Q: The target is a cupin type-2 domain-containing protein from a Spirochaetota bacterium.

Target sequence: MYEHFVIRAWKERGELCEKPYKREIVPLFGPELRKVPEFNVNITYIDPFSRTQYHSHVIAELIWVLSGHGEVLMEKEKYALEPDTVLYVPKGVFHHIINNSPETMKLINVFAPGMNRAEQKKRVVTKDPPVEQGRD

Starting nanobody: QVQLQESGGGLVQAGGSLRLSCAASGNISSFYRVGWYRQAPGKEREFVAGIYDDDTDYADSVKGRFTISRDNAKNTVYLQMNSLKPEDTAVYYCAARYPHATKWYWGQGTQVTVSS

Here is the predicted structure of the unmutated complex.
Amino acid sequence: MYEHFVIRAWKERGELCEKPYKREIVPLFGPELRKVPEFNVNITYIDPFSRTQYHSHVIAELIWVLSGHGEVLMEKEKYALEPDTVLYVPKGVFHHIINNSPETMKLINVFAPGMNRAEQKKRVVTKDPPVEQGRD
Amino acid sequence: QVQLQESGGGLVQAGGSLRLSCAASGNISSFYRVGWYRQAPGKEREFVAGIYDDDTDYADSVKGRFTISRDNAKNTVYLQMNSLKPEDTAVYYCAARYPHATKWYWGQGTQVTVSS
């Protein structure tokens, strides 16, 4: 019986992250949630004209764009995002996702291996992003 | 199919006050997020104030000066803007989203101009 592993994500309650940037994170699986040790899985909703923090983490991440348009900055390189774009974020690579449109961007995030959420937060490094304006 | 209509914009001197209204054609208590955004010339649209569930939030630049509220009986969201500054000059948009949806409904905007 595997009903515990079949999740209706639209019924799950998310966490609103209002600062510094507006987004909602809906955890689905992880070591603490439904006892899934191999990875953490979230859905992230990024509000219009919002973004994620420019950060890195000690575990690898896969990001899949489910809907919406925007861009990712990985270190100093920008890439366009659209539905069904999938990207791999290696350990320690600084990145952030920018939603510069009037619609919510919906992402699925998978982190591997799974980690206790409090421990994961302690090992996230944030910093100011590179200057976005053109440099000569 | 939801329609939002802003009103209450205009010209005001610095230090003055305005109250914006956003009338909705749908039931505003059904929205997950309801709030105000603004866009100054040459700048990107930015969040100003919002209501979700029982909580409110404000952009740092307006905190303490602006107050968002809603009246479910009148199906209207308000933005009380006090101590206005020239940098508050922008088109103000009412916006709303249903739970788990990615589509947002936007009004056409109302101009607020703050003269020094």

A: All structures and effects on binding discussed here are computed, not measured.

Q: The first step is Ala101→Gly + Thr102→Pro + Trp104→Tyr, in the binder's CDR3. Ala101 has no steady contact, Thr102 pairs backbones with target Thr104, and Trp104 rests on target Pro48 and Glu103. Does the binder attach better?

A: No, it is predicted to attach far less well, with no reliable pose. Proline cannot donate a backbone hydrogen bond and may spoil the pairing, though no swap is isolated.

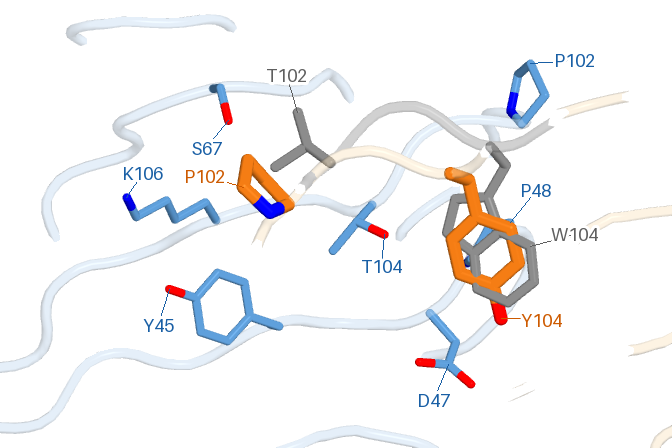
Trp104→Tyr and Thr102→Pro, with old side chains gray, new ones orange, and target residues, including Pro48 and Thr104, blue. Throughout, dashed lines are the polar contacts of just the one model drawn; only those that persist from model to model count as bonds in the text.

Q: Binder Tyr52 lies against target Leu16, Tyr58 grazes target Lys19, and Thr102 meets target Thr104 and Lys106. What's the likely effect of Tyr52→Glu + Tyr58→Leu + Thr102→Gln?

A: Likely a loss in binding. The pose is uncertain, but a charged glutamate may be a poor neighbor for leucine.

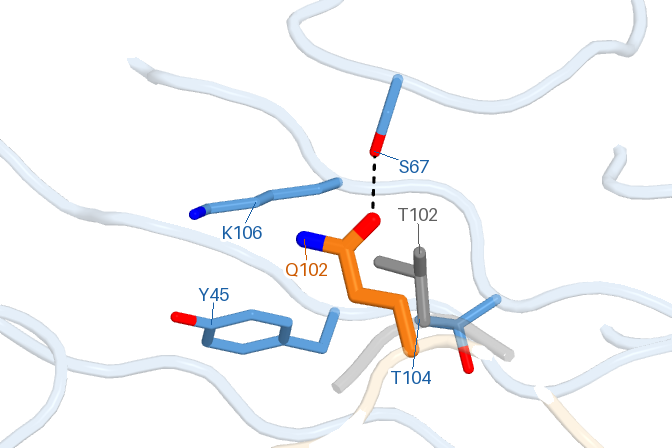
Thr102→Gln near target Thr104 and Lys106.

Q: Binder Tyr32 hydrogen-bonds to target Glu24, Arg33 forms a salt bridge with target Asp47, Tyr52 touches target Leu16, and Lys103 brushes target Glu103. With Tyr32→Trp + Arg33→Lys + Tyr52→Arg + Lys103→Arg, does binding go down?

A: Yes, predicted binding drops, and no dependable pose emerges. Lysine keeps the charge at 33 but may lack the reach of arginine.

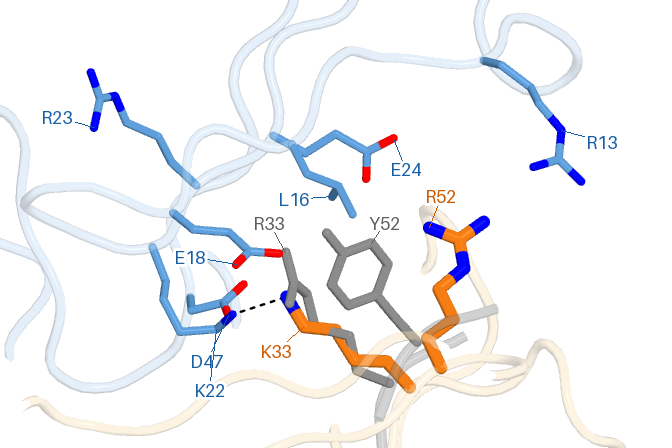
Arg33→Lys and Tyr52→Arg with target Leu16, Lys22 and Asp47.

Q: Neither Thr56 nor Pro99 steadily touches the target. After Thr56→Ile + Pro99→Phe, does the binder attach better?

A: No, it is predicted to attach about as before, so neither swap is kept. Phe99 settles against target Trp10 and Lys11, but the added contact brings no evident net benefit.

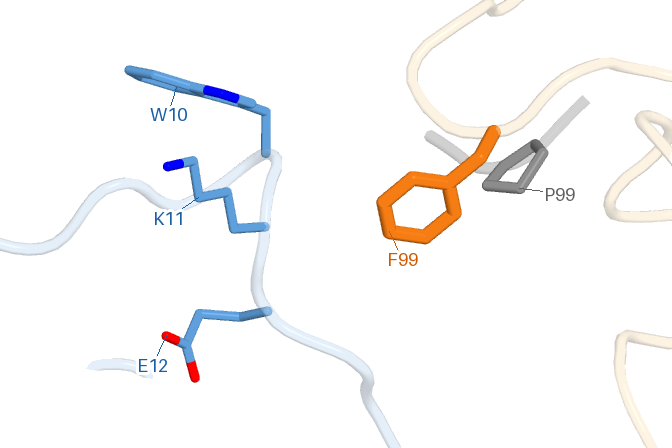
Pro99→Phe beside target Trp10, Lys11 and Glu12.

Q: Binder Asp57 pairs with target Lys22, His100 touches target Trp10, and both Thr102 and Trp104 hydrogen-bond to target Thr104. What should Asp57→Gln + His100→Trp + Thr102→Tyr + Trp104→His do?

A: A large loss in binding is expected. Without a trustworthy pose, disrupting several polar contacts at once is only a plausible explanation.

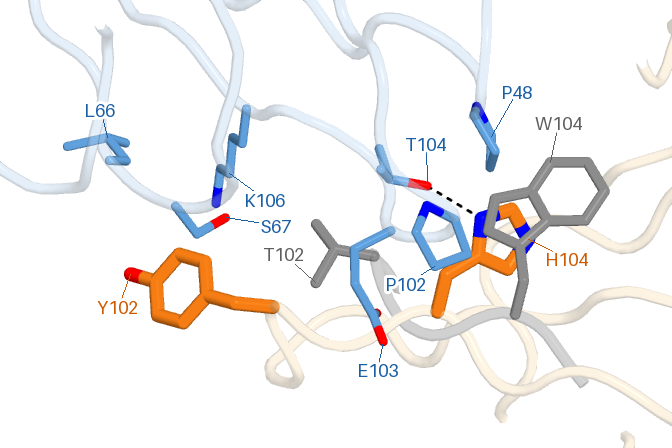
Trp104→His and Thr102→Tyr near target Pro48, Glu103 and Thr104.

Q: So if I introduce Tyr52→His + Trp104→Val, shrinking the side chains on target Leu16 and Pro48 respectively, does binding go down?

A: No, it holds steady in the prediction, and the baseline stays. Val104 keeps the packing on target Pro48 and Glu103 and the backbone bond to the latter, but loses the bond to target Thr104. His52 only skims the leucine, and binder Asp57 loses its salt bridge. The large ring at 104 seems dispensable, although new packing by binder Arg97 and Thr102 may compensate.

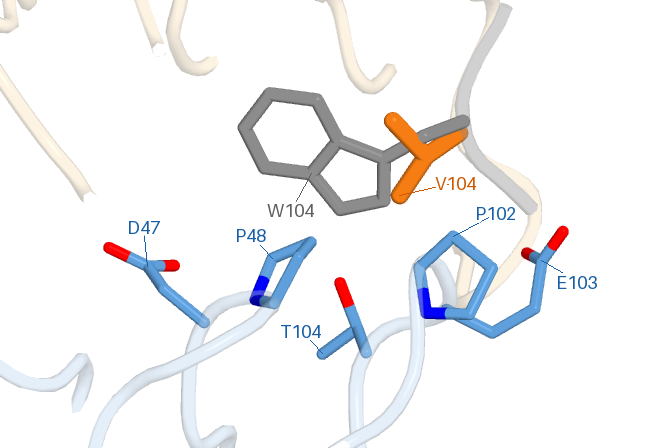
Trp104→Val with target Pro48, Glu103 and Thr104.

Q: Tyr52→Leu + Asp57→Phe replaces the ring on target Leu16 and the acid paired with target Lys22. Is attachment better?

A: No, it is modelled as weaker, with the placement unresolved. Phenylalanine offers the lysine no opposite charge and may suit this charged patch poorly.

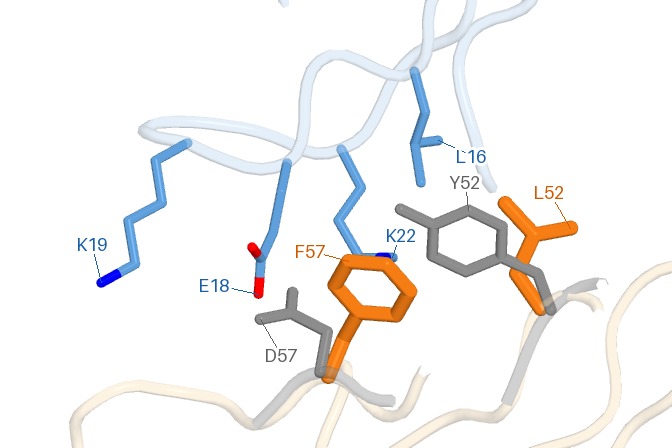
Asp57→Phe and Tyr52→Leu near target Leu16, Glu18 and Lys22.

Q: What's the likely effect of Arg33→Ser + Tyr58→Leu + Arg97→Phe + Trp104→Arg? Arg33 and Trp104 engage target Asp47 and Pro48, while Tyr58 and Arg97 lightly touch target Lys19 and Glu24.

A: Likely a large loss in binding. The new contacts are uncertain, but serine cannot preserve the salt bridge to target Asp47, which may contribute.

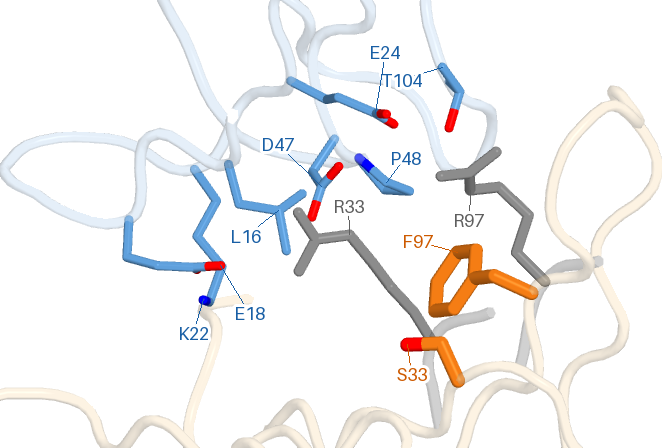
Arg33→Ser and Arg97→Phe, laid onto the baseline pose, with target Glu24 and Asp47.

Q: Binder Tyr32 and Arg33 hold target Glu24 and Asp47, while Asp53 and Lys103 just reach target Arg13 and Glu103. Does binding fall with Tyr32→His + Arg33→Leu + Asp53→Glu + Lys103→Pro?

A: Yes, computed binding drops steeply, leaving no convincing pose. Removing the charge at 33 is again a suspect, and proline might distort CDR3.

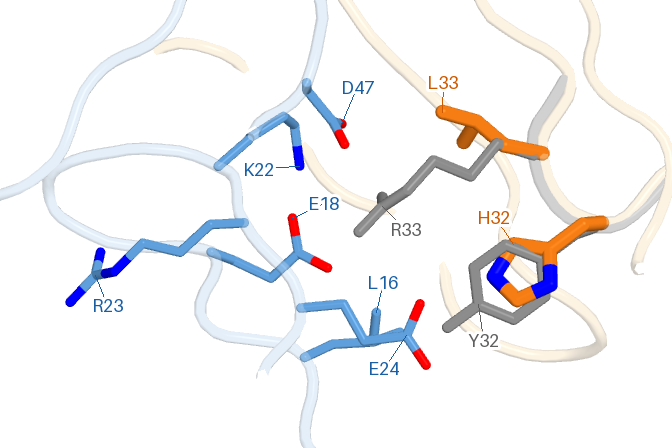
Arg33→Leu and Tyr32→His, overlaid on the baseline pose, near target Glu24 and Asp47.

Q: Tyr52→Asn + Thr102→Ser trims the residues against target Leu16 and Thr104. Does the binder attach better?

A: No, it is expected to attach less well. The pose is too uncertain to explain why, though both swaps remove nonpolar surface that could help packing.

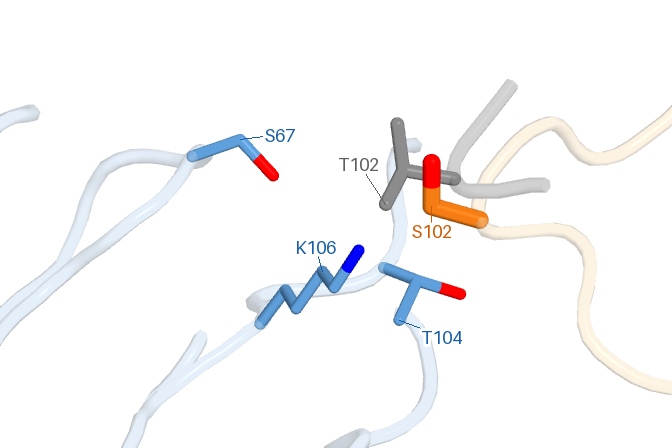
Thr102→Ser beside target Ser67, Thr104 and Lys106.

Q: Binder Tyr32 bonds to target Glu24, which Arg97 grazes, and His100 bonds to the backbone of target Trp10. What comes of Tyr32→Arg + Arg97→His + His100→Ile?

A: A predicted loss in binding, with no clear placement. Isoleucine's side chain cannot make the histidine's hydrogen bond, which is one possible cause.

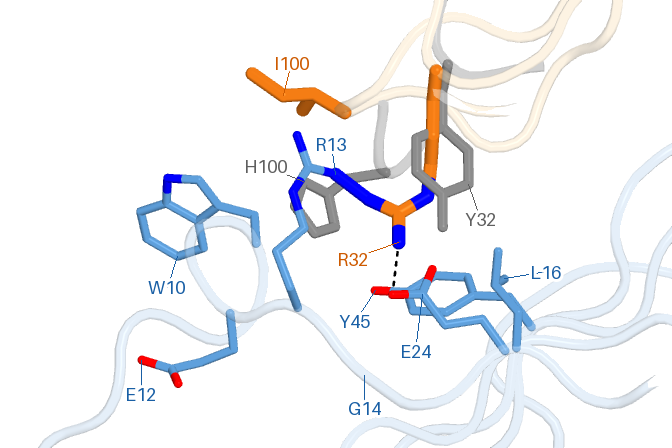
Tyr32→Arg and His100→Ile with target Trp10, Arg13 and Glu24.

Q: Binder Asp55 has no steady partner, and His100 sits on target Trp10. If I introduce Asp55→Asn + His100→Arg, does binding go down?

A: No, predicted binding goes up, and this becomes the baseline. Arg100 lies against target Trp10 and Tyr45 and forms a salt bridge with target Glu24, while Asn55 stays free. A long cation plausibly suits this aromatic and acidic patch, but removing the charge at 55 could also matter.

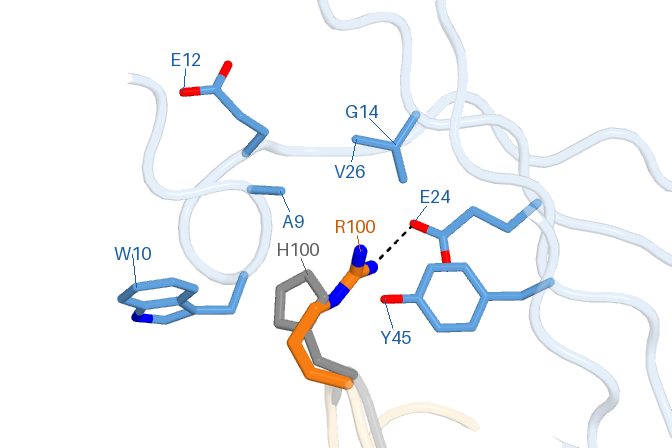
His100→Arg among target Trp10, Glu24 and Tyr45.

Q: Binder Tyr58 now bonds through its backbone to target Lys19, and Ala101 has no lasting contact. Does Tyr58→Leu + Ala101→Gly improve attachment?

A: No, modelled attachment weakens. Leu58 keeps the bond and Gly101 gains no partner, but binder Arg100 loses its packing on target Trp10. Glycine might loosen the loop.

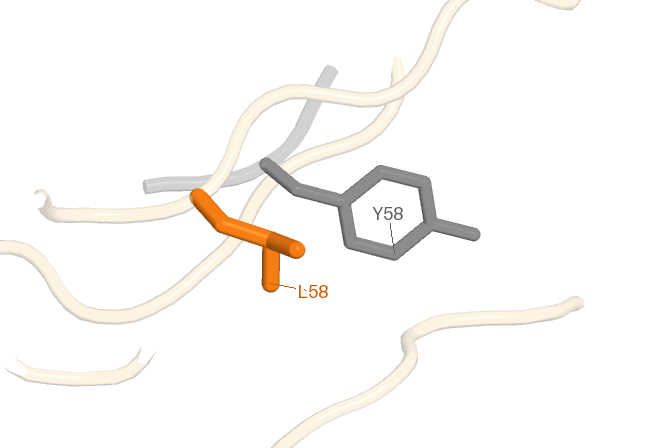
Tyr58→Leu, with no target residue close enough to draw.

Q: Binder Tyr52 touches target Leu16, Thr56 is free, and Arg100 meets target Trp10, Glu24 and Tyr45. What's the likely effect of Tyr52→Phe + Thr56→Ile + Arg100→His?

A: Likely no real change, so the baseline stands. Phe52 leans on target Lys22, and His100 trades the arginine's contacts for a bond to the backbone of target Trp10. Either the other swaps compensate, or Arg100 does not by itself explain the earlier gain.

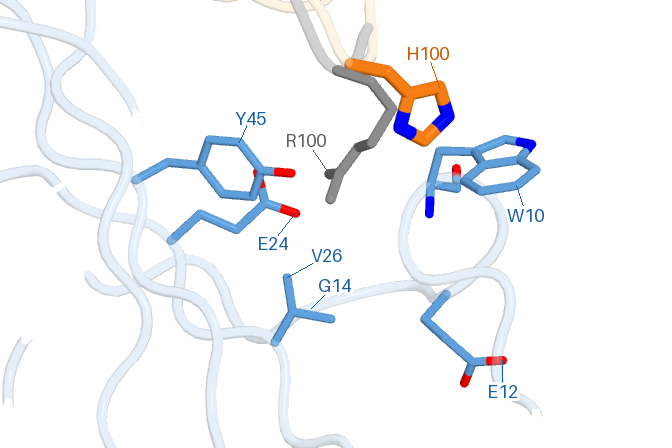
Arg100→His near target Trp10, Glu24 and Tyr45.

Q: Arg100→Lys + Thr102→Ser alters that same arginine and the threonine against target Thr104 and Lys106. Does binding drop?

A: Yes, it is predicted to drop. The salt bridge and backbone pairing survive, and Ser102 adds a bond to target Ser67, but both positions lose their packing. Polar contacts alone seem insufficient here.

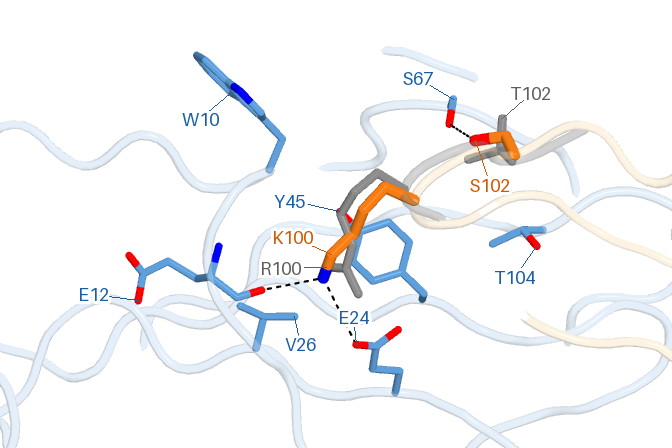
Arg100→Lys and Thr102→Ser with target Glu24, Ser67 and Thr104.

Q: Binder Tyr32 and Tyr52 contact target Glu24 and Leu16, while Tyr98 and Ala101 lack steady partners. After Tyr32→Arg + Tyr52→Ala + Tyr98→Pro + Ala101→Gly, does the binder attach better?

A: Yes, it is predicted to attach better, and all four swaps join the baseline. Arg32 forms a salt bridge with target Glu24, lies along target Arg13 and Leu16, and bonds to the backbone of target Gly14. Binder Arg100 loses its own bridge, Ala52 scarcely reaches the leucine, and Pro98 and Gly101 remain free. Alanine may make room for Arg32, which appeared in a losing step with Tyr52 present, but the credit cannot be divided.

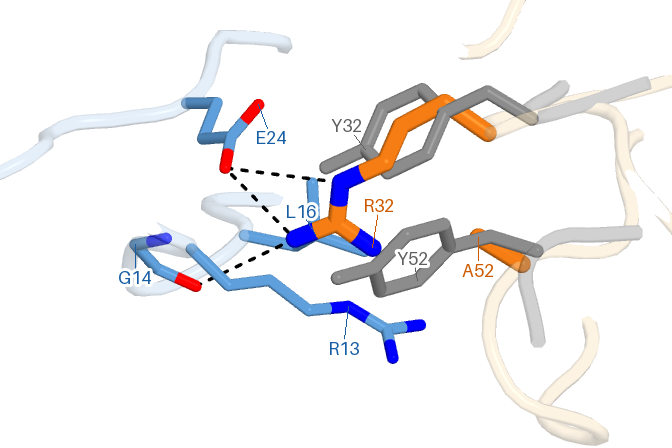
Tyr32→Arg and Tyr52→Ala beside target Arg13, Gly14, Leu16 and Glu24.

Q: With binder Arg32 on target Glu24, Arg100 on target Trp10 and Gly101 free, what should Arg32→Gln + Arg100→His + Gly101→Ala do?

A: A large loss in binding is expected. Gln32 and Ala101 only brush the target, and salt bridges from binder Asp53 and Asp60 disappear. His100 makes hydrogen bonds, including one to target Glu24, but these apparently cannot replace the lost charge pairs.

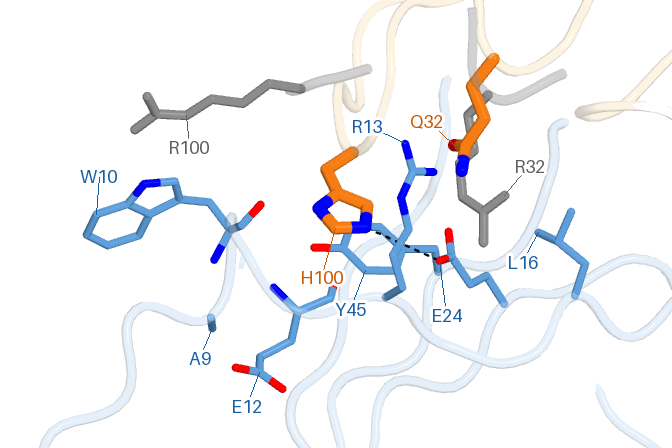
Arg32→Gln and Arg100→His near target Trp10, Arg13 and Glu24.

Q: Binder Tyr58 now grazes target Lys19, Arg97 pairs with target Glu24 and touches target Tyr45, and Pro99 is free. With Tyr58→Leu + Arg97→Asn + Pro99→Arg, does binding go down?

A: No, computed binding goes up, making this the baseline. Leu58 bonds through its backbone to target Lys19, while Asn97 and Arg99 have no steady contacts. Binder Arg100 gains bonds to the backbone of target Trp10 and Glu12, and Arg32 no longer sits by the like-charged target Arg13 or bonds to target Gly14. The benefit may be indirect, perhaps from less crowding of arginines around target Glu24.

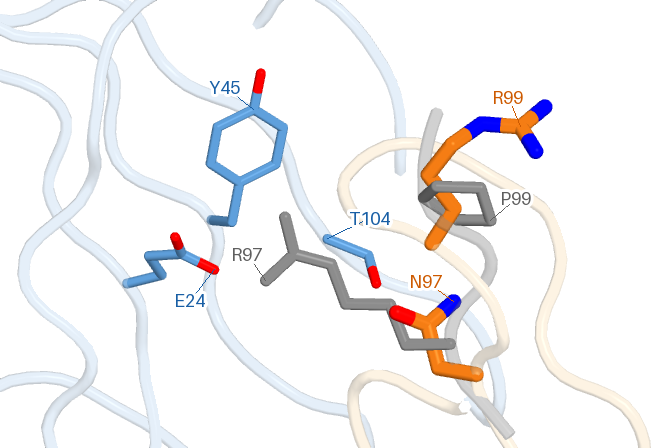
Arg97→Asn and Pro99→Arg with target Glu24, Tyr45 and Thr104.

Q: Which design is best overall?

A: This baseline, predicted to bind far better than the start. It carries Tyr32→Arg + Tyr52→Ala + Asp55→Asn + Tyr58→Leu + Arg97→Asn + Tyr98→Pro + Pro99→Arg + His100→Arg + Ala101→Gly, and its interface is modelled with confidence.

Final sequence: QVQLQESGGGLVQAGGSLRLSCAASGNISSFRRVGWYRQAPGKEREFVAGIADDNTDLADSVKGRFTISRDNAKNTVYLQMNSLKPEDTAVYYCAANPRRGTKWYWGQGTQVTVSS

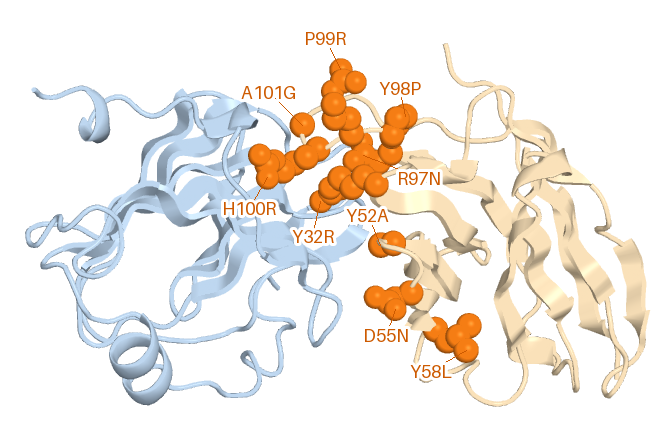
The final complex, with the target pale blue, the binder pale orange and side chains that differ from the start as orange spheres.

Q: What does this target want from a binder?

A: The predictions favor arginines facing its acids: binder Arg32 on target Glu24, Arg33 on target Glu18 and Asp47, and Arg100 on target Glu24 as well as nearby backbone, Val26 and Tyr45. Histidine can serve at 100 in one combination. In return, binder Asp57 and Asp60 supply negative charge to the patch at target Lys19 and Lys22.

They also favor nonpolar packing around target Pro48 and Phe49, provided mainly by binder Tyr37, Trp104 and Trp106, although valine is tolerated at 104 and the framework positions are untested.

They discourage replacing binder Arg33, Asp57 or Thr102. Every such step fares worse, though always alongside other swaps, and Thr102 is not among the final steady contacts. Swaps are best judged in context, since binder Leu58 and Gly101 lose as a pair, yet both belong to the best predicted design.